Biochemist: The target is a DUF2795 domain-containing protein from Planosporangium: MTLDAFLDHVYQYHGQERLARVDIHRAAVTADLPADQLAILDGLPEGEYSQDEAAEALRQVPELLSPGDTGTTPSRSGASDQA

The starting antibody Fv, numbered sequentially along each chain, is: VH: QVQLQESGPGLVKPSETLSLTCTVSGGSISNRSDIWGWIRQPPGKGLEWIGSIFYDGFTFYNPSLKSRVTISVDTSKNQFSLKMNSMTAADTAVYYCARGRRVNPGSDSRYSGNTFDYWGQGTLVTVSS VL: QSALTQPPSVSGAPGQRVAISCTGSSANIGAGKAVHWYQQLPRTAPKLLIYGNSNRASGVPDRFSGSQSGTSASLVITGLQPEDEADYFCQSDDLSLVAIVFGTGTKVTVL

Modelled complex:
Amino acid sequence: MTLDAFLDHVYQYHGQERLARVDIHRAAVTADLPADQLAILDGLPEGEYSQDEAAEALRQVPELLSPGDTGTTPSRSGASDQA
Amino acid sequence: QVQLQESGPGLVKPSETLSLTCTVSGGSISNRSDIWGWIRQPPGKGLEWIGSIFYDGFTFYNPSLKSRVTISVDTSKNQFSLKMNSMTAADTAVYYCARGRRVNPGSDSRYSGNTFDYWGQGTLVTVSS
Amino acid sequence: QSALTQPPSVSGAPGQRVAISCTGSSANIGAGKAVHWYQQLPRTAPKLLIYGNSNRASGVPDRFSGSQSGTSASLVITGLQPEDEADYFCQSDDLSLVAIVFGTGTKVTVL
Repeated sequence: MTLDAFLDHVYQYHGQERLARVDIHRAAVTADLPADQLAILDGLPEGEYSQDEAAEALRQVPELLSPGDTGTTPSRSGASDQA
Repeated sequence: QVQLQESGPGLVKPSETLSLTCTVSGGSISNRSDIWGWIRQPPGKGLEWIGSIFYDGFTFYNPSLKSRVTISVDTSKNQFSLKMNSMTAADTAVYYCARGRRVNPGSDSRYSGNTFDYWGQGTLVTVSS
Repeated sequence: QSALTQPPSVSGAPGQRVAISCTGSSANIGAGKAVHWYQQLPRTAPKLLIYGNSNRASGVPDRFSGSQSGTSASLVITGLQPEDEADYFCQSDDLSLVAIVFGTGTKVTVL
């Protein structure tokens, strides 16, 4: 199951335009997603996301974790840092 | 017009596994916009959602039942199925299959979630020794 | 504990108004999750009545209406008729449980 397919199911299941990181993550754990996908989800910044925003942010998580990367910070529209 | 029909045994012994199948006609289970749900109702009591499955097998379960429930889909037969292990007398209920569909909220920022717009007739499952 | 609580029964004479409450929490109705309502006539499957808090399903008379405020929702039947005698269930989505949740159910009796 791809992360895009997972997001499709979660947003359809909740019927909600925007979901908080905690709700996306809880759904992923409840659905028993593979550990490599859960690791990507762990890198999602705190905030609220439309489906498209979540997909874009998740695509950038592996790039942000690359060694020696000085990469671009992803957009934080509707997102906030978590302590 | 979509129609759903539950099939399976009406009597199950304690500790055994319930197995039910829902056959869908007048529509396709392969529609990616739908979820296919199992809901049960003990006699004289309320409705309890068991779980729902998408056409590709992705499933959400009631957390109180998840450890003993498996829902599956067979798109070639236009069917989805329920297995529930370790049945007890508390599991005696009418079991329904239903189609869940996200309702379009229009411009309303409040989303409707999924409603169950078509239901099977229900099948009584009695757990008795 | 059910995530959505309804009164066990309400009653009214023909032509009167009855209201059924559905009380939730900040994890469901209070989080903005919509409430849907089902009518269940004796010995039949539930039938969708109201969706998205206030929209009537196809074929449902306008004497049925729904509303939501805070962590609760309400189904109102005006002009109560004998055929309205049934069980009524609310339904929503709970973000904390990651689950679809039904209310405890209300029997409407027409006197």

Structural biologist: All structures and outcomes here are computed predictions about the interface, not measurements.

Biochemist: Does heavy-chain F58Y tend to improve or spoil binding?

Structural biologist: It tends to spoil predicted binding. F58, in CDR-H2, nestles against the target's M1, F6, H9 and A31. Tyrosine yields no reliable pose; perhaps its hydroxyl suits this largely nonpolar patch poorly.

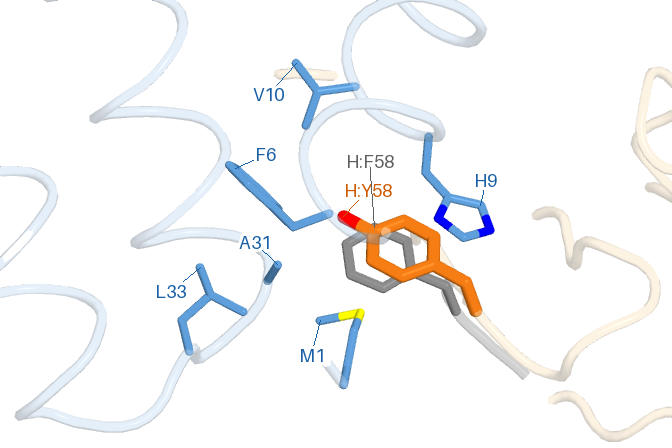
Heavy-chain F58Y near target M1, F6, H9 and A31, with the old side chain gray, the new orange and target residues blue. Each close-up shows one of several predicted models, with close polar atoms joined by dashes; only those that persist from model to model count as bonds in the text.

Biochemist: What's the likely effect of heavy-chain F60Y?

Structural biologist: Likely a loss in predicted binding. F60, also in CDR-H2, rests against target V10 and Y13. This candidate's pose is uncertain too, so contacts cannot explain the loss.

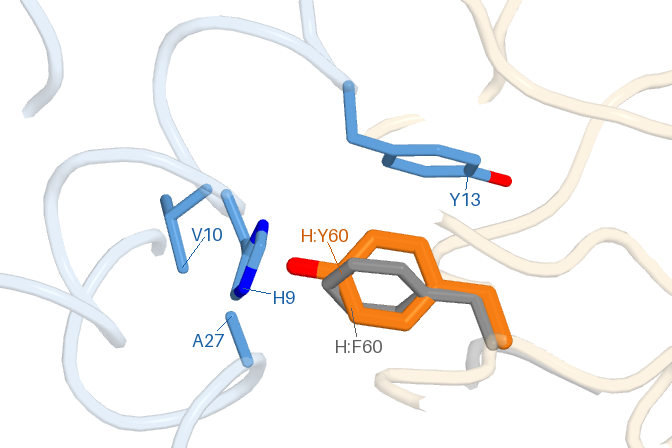
Heavy-chain F60Y near target V10 and Y13.

Biochemist: Does heavy-chain G113Y damage the interface?

Structural biologist: Yes, predicted binding suffers. This CDR-H3 glycine skims target H14 and G15. Tyrosine only brushes G15, which heavy-chain R102 stops touching, so the bulk apparently adds nothing useful.

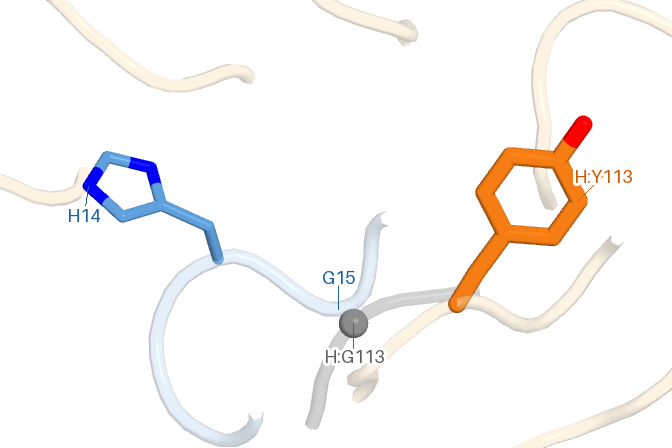
Heavy-chain G113Y beside target H14 and G15.

Biochemist: Will light-chain I100P let the binder engage more strongly?

Structural biologist: Yes, much more strongly in the model, making this the baseline. I100, in CDR-L3, contacts target Y13 and hydrogen-bonds to it through its backbone. Proline lacks a backbone NH and only grazes Y13. Heavy-chain W49 and N114 also lose Y13 contacts, but heavy-chain I35 meets it, and heavy-chain G113 forms backbone hydrogen bonds with target Q12 and Y13. The benefit may come from this rearrangement.

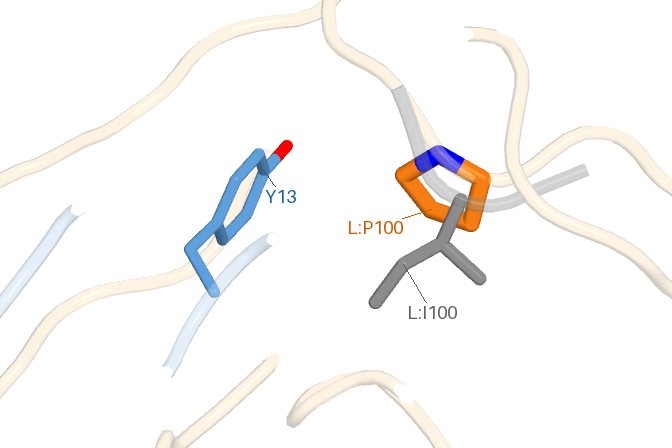
Light-chain I100P beside target Y13.

Biochemist: After heavy-chain Y111I with light-chain L95A, how well does it bind?

Structural biologist: Less well, the model suggests. Heavy-chain position 111 hardly reaches the target either way. L95, in CDR-L3, leans on target H14 and D23, whereas alanine just skims D23 and R26. Light-chain K33 also loses its bond to H14's backbone. Reduced packing is plausible, but neither swap is isolated.

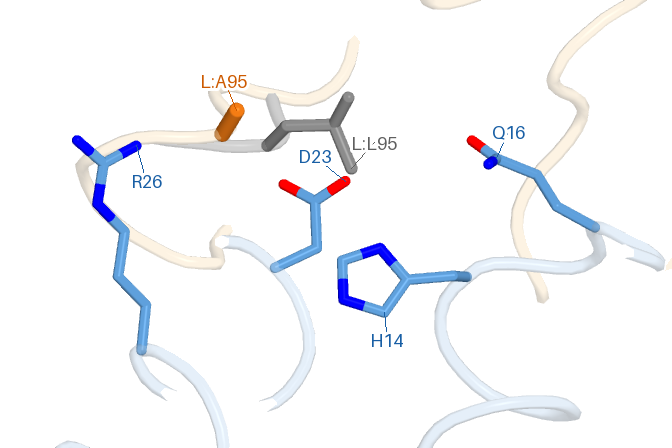
Light-chain L95A near target H14, D23 and R26.

Biochemist: Does heavy-chain R102Y help or hurt?

Structural biologist: It hurts predicted binding badly. Both residues touch target G15 from CDR-H3, but the pose shifts. Heavy-chain F54 leaves target Q12, F60 leaves Y13, and framework K66 loses its salt bridge to D32. A rigid ring may fit less easily than flexible arginine.

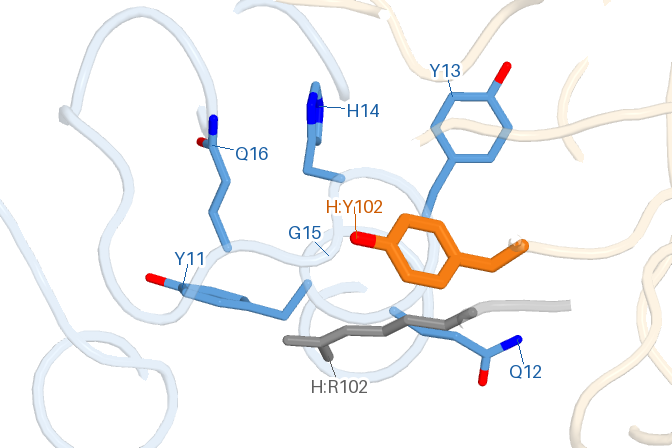
Heavy-chain R102Y near target G15 and Q16.

Biochemist: What's the likely effect of light-chain V98L?

Structural biologist: A predicted loss. V98, in CDR-L3, fits against target Y13, R26, A27 and T30. Leucine reaches V10, loses R26 and moves its backbone hydrogen bond from Y13 to T30. The pose shifts, breaking two heavy-chain bonds to target Q12, which suggests limited room.

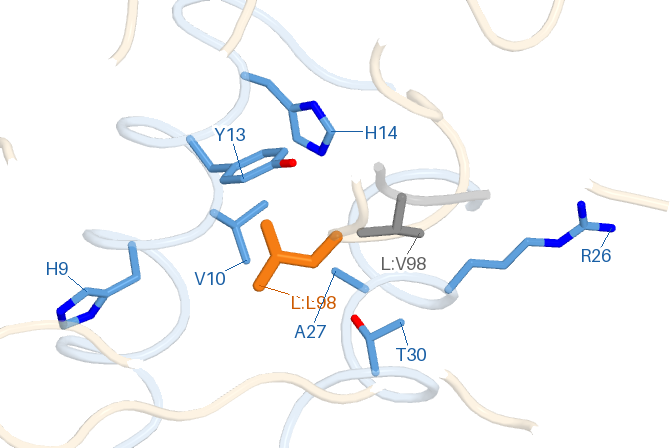
Light-chain V98L among target V10, Y13, R26, A27 and T30.

Biochemist: Does light-chain D93F damage the interface?

Structural biologist: No, predicted binding benefits, and this becomes the baseline. D93, in CDR-L3, has no lasting target contact at this stage. Phenylalanine lies against target Y13 and H14, plausibly covering their rings better than a charged group can. Heavy-chain W49 regains Y13, and heavy-chain G113 switches its backbone bonding to target G15.

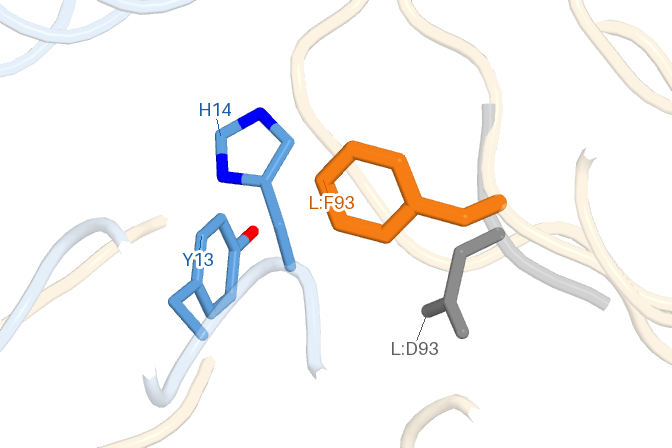
Light-chain D93F beside target Y13 and H14.

Biochemist: On this baseline, will heavy-chain F60Y strengthen engagement?

Structural biologist: No, it is predicted to be far weaker. Tyrosine keeps phenylalanine's contact with target Y13, adds T30 and hydrogen-bonds to H9. However, backbone bonds from heavy-chain S33 to target Q12 and light-chain L95 to target R26 disappear. Accommodating the hydroxyl may cost more than it returns.

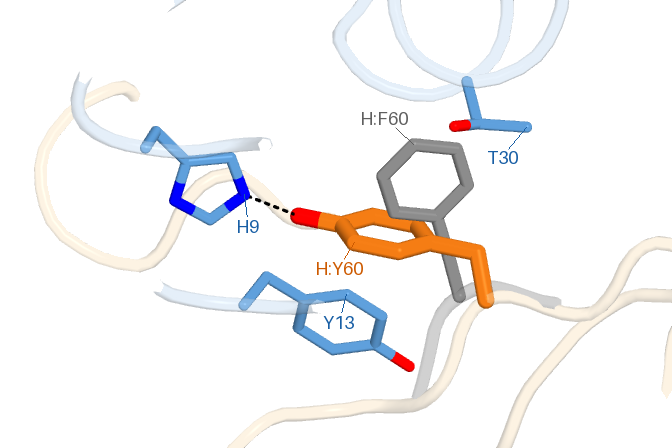
Heavy-chain F60Y near target H9, Y13 and T30, with the old binder overlaid on the new pose.

Biochemist: After heavy-chain S33K, how well does it bind?

Structural biologist: About as well, by prediction, so the baseline stays. This CDR-H1 position bonds to target Q12 through its backbone, which lysine can do equally. Neighboring heavy-chain R32 loses its own Q12 bond without evident cost.

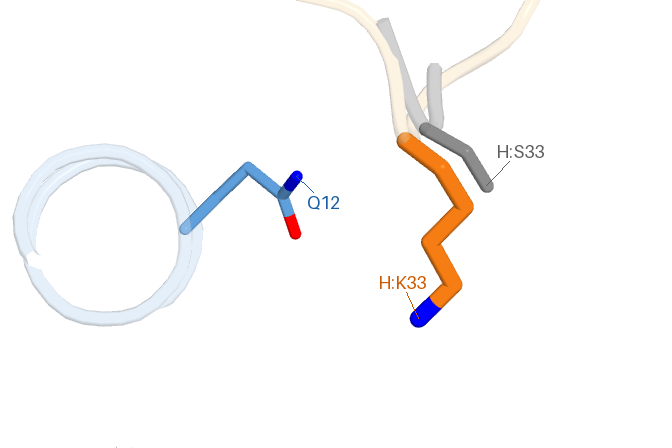
Heavy-chain S33K beside target Q12.

Biochemist: Does light-chain F93W improve or spoil binding?

Structural biologist: It spoils predicted binding severely. Tryptophan still meets target Y13 and H14, but light-chain V98 loses target T30, and light-chain P100 loses its contact with Y13. The larger ring probably crowds its loop.

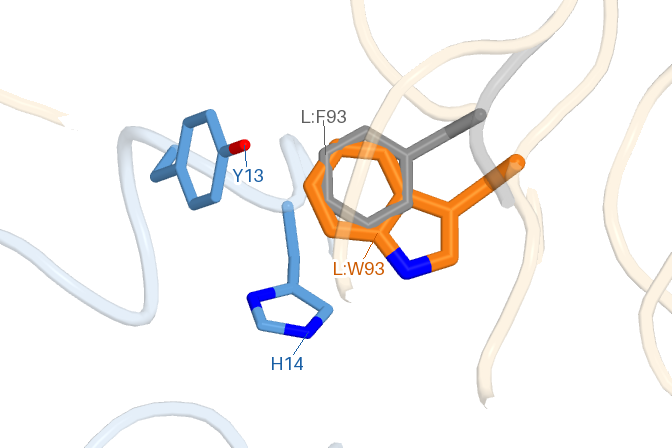
Light-chain F93W beside target Y13 and H14.

Biochemist: What's the likely effect of heavy-chain F54L with N114L?

Structural biologist: A large predicted loss. At 54, in CDR-H2, leucine retains contact with target H9 and Q12. At 114, in CDR-H3, it cannot reproduce asparagine's side-chain bonds to the Q12 and Y13 backbone, and makes a backbone bond with H14 instead. Heavy-chain K66 also releases target T30 and D32. Either swap could be responsible.

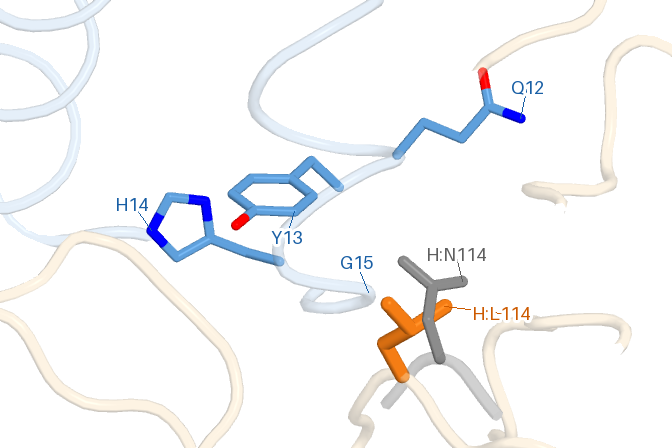
Heavy-chain N114L near target Q12, Y13 and H14.

Biochemist: Do light-chain L95P and S96T together damage the interface?

Structural biologist: Yes, predicted binding suffers. L95 touches target D23 and bonds to R26 through its backbone; proline only grazes both. Position 96 skims R26 either way. Losing leucine's contacts may matter, although the swaps cannot be separated.

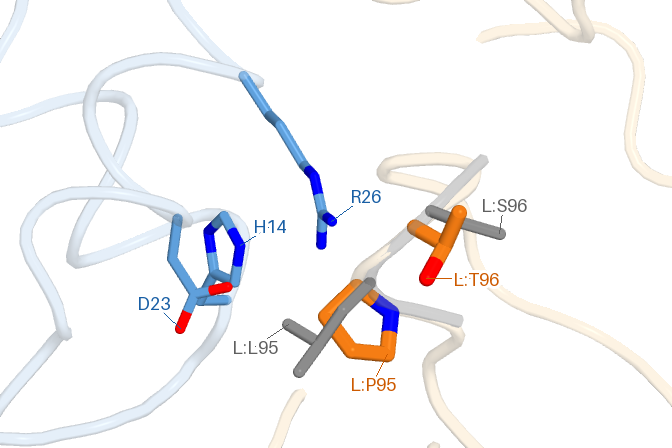
Light-chain L95P and S96T near target D23 and R26.

Biochemist: Will heavy-chain Y111N with light-chain K33R strengthen engagement?

Structural biologist: Yes, in the model, and both enter the baseline. Neither residue at heavy-chain 111 holds a target contact. K33, in CDR-L1, bonds to target Q16 and H14's backbone; arginine bonds to H14 and lies along Q16. Heavy-chain R102 and S112 gain bonds with Q16, and F58 reaches target L33. Better polar pairing may help, but neither swap earns sole credit.

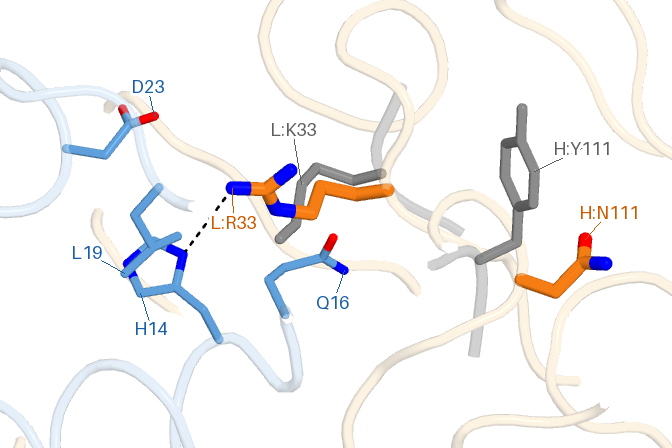
Light-chain K33R and heavy-chain Y111N with target H14 and Q16.

Biochemist: After heavy-chain F58K, how well does it bind?

Structural biologist: Far less well, by prediction. Lysine keeps target M1, H9 and A31 and bonds to A31's backbone, but loses F6 and L33. As with tyrosine, a polar tip seems ill suited here.

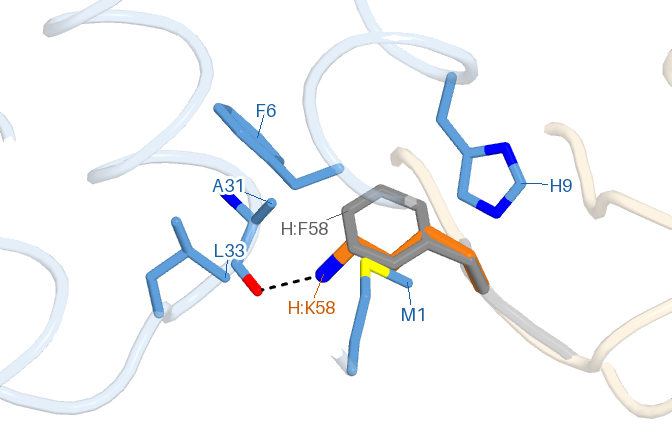
Heavy-chain F58K among target M1, F6, H9, A31 and L33.

Biochemist: Does heavy-chain D34H help or hurt?

Structural biologist: It seems to do neither in the model, so the baseline stays. Both residues only brush target Q12 from CDR-H1. Heavy-chain R102 loses its packing against target Q16, apparently harmlessly.

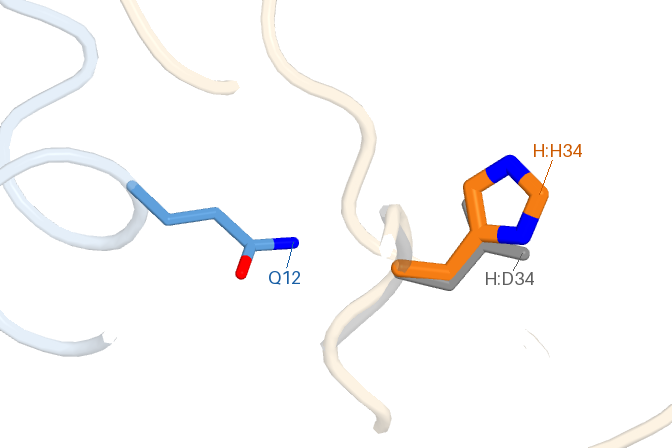
Heavy-chain D34H beside target Q12.

Biochemist: What's the likely effect of heavy-chain F60Q?

Structural biologist: A large predicted loss. Glutamine still touches target Y13, though heavy-chain F58 loses target L33. Taken with tyrosine's results, this suggests the site prefers a fully nonpolar ring.

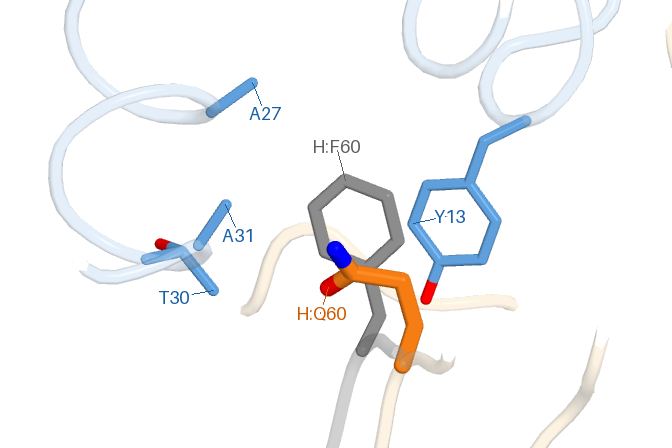
Heavy-chain F60Q near target Y13, A27, T30 and A31.

Biochemist: Which design comes out best?

Structural biologist: The one carrying light-chain I100P, D93F and K33R with heavy-chain Y111N. It has a confidently modelled interface and far better predicted binding than the start: VH: QVQLQESGPGLVKPSETLSLTCTVSGGSISNRSDIWGWIRQPPGKGLEWIGSIFYDGFTFYNPSLKSRVTISVDTSKNQFSLKMNSMTAADTAVYYCARGRRVNPGSDSRNSGNTFDYWGQGTLVTVSS VL: QSALTQPPSVSGAPGQRVAISCTGSSANIGAGRAVHWYQQLPRTAPKLLIYGNSNRASGVPDRFSGSQSGTSASLVITGLQPEDEADYFCQSFDLSLVAPVFGTGTKVTVL

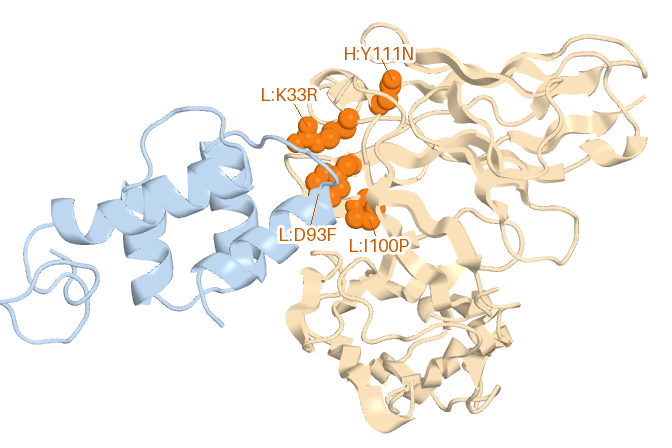
The final complex, with target pale blue, binder pale orange and changed side chains as orange spheres.

Biochemist: What does this target want from a binder?

Structural biologist: The predictions favor closely fitted nonpolar side chains around target Y13: light-chain F93, V98 and P100, with heavy-chain I35, W49 and F60. They also favor phenylalanine at heavy-chain 58, against target M1, F6, H9, A31 and L33.

Polar contacts complete the interface. The heavy chain bonds to target Q12 through R32, S33 and N114, to H9 through D56, to Q16 through R102 and S112, and to T30 and D32 through K66. Light-chain R33 bonds to target H14.

The predictions argue against polar groups at heavy-chain 58 and 60, tyrosine at heavy-chain 102 and 113, and anything larger than phenylalanine at light-chain 93 or valine at light-chain 98. Paired swaps tentatively support keeping light-chain L95 and heavy-chain F54 and N114, while heavy-chain 33 and 34 tolerate the changes tried.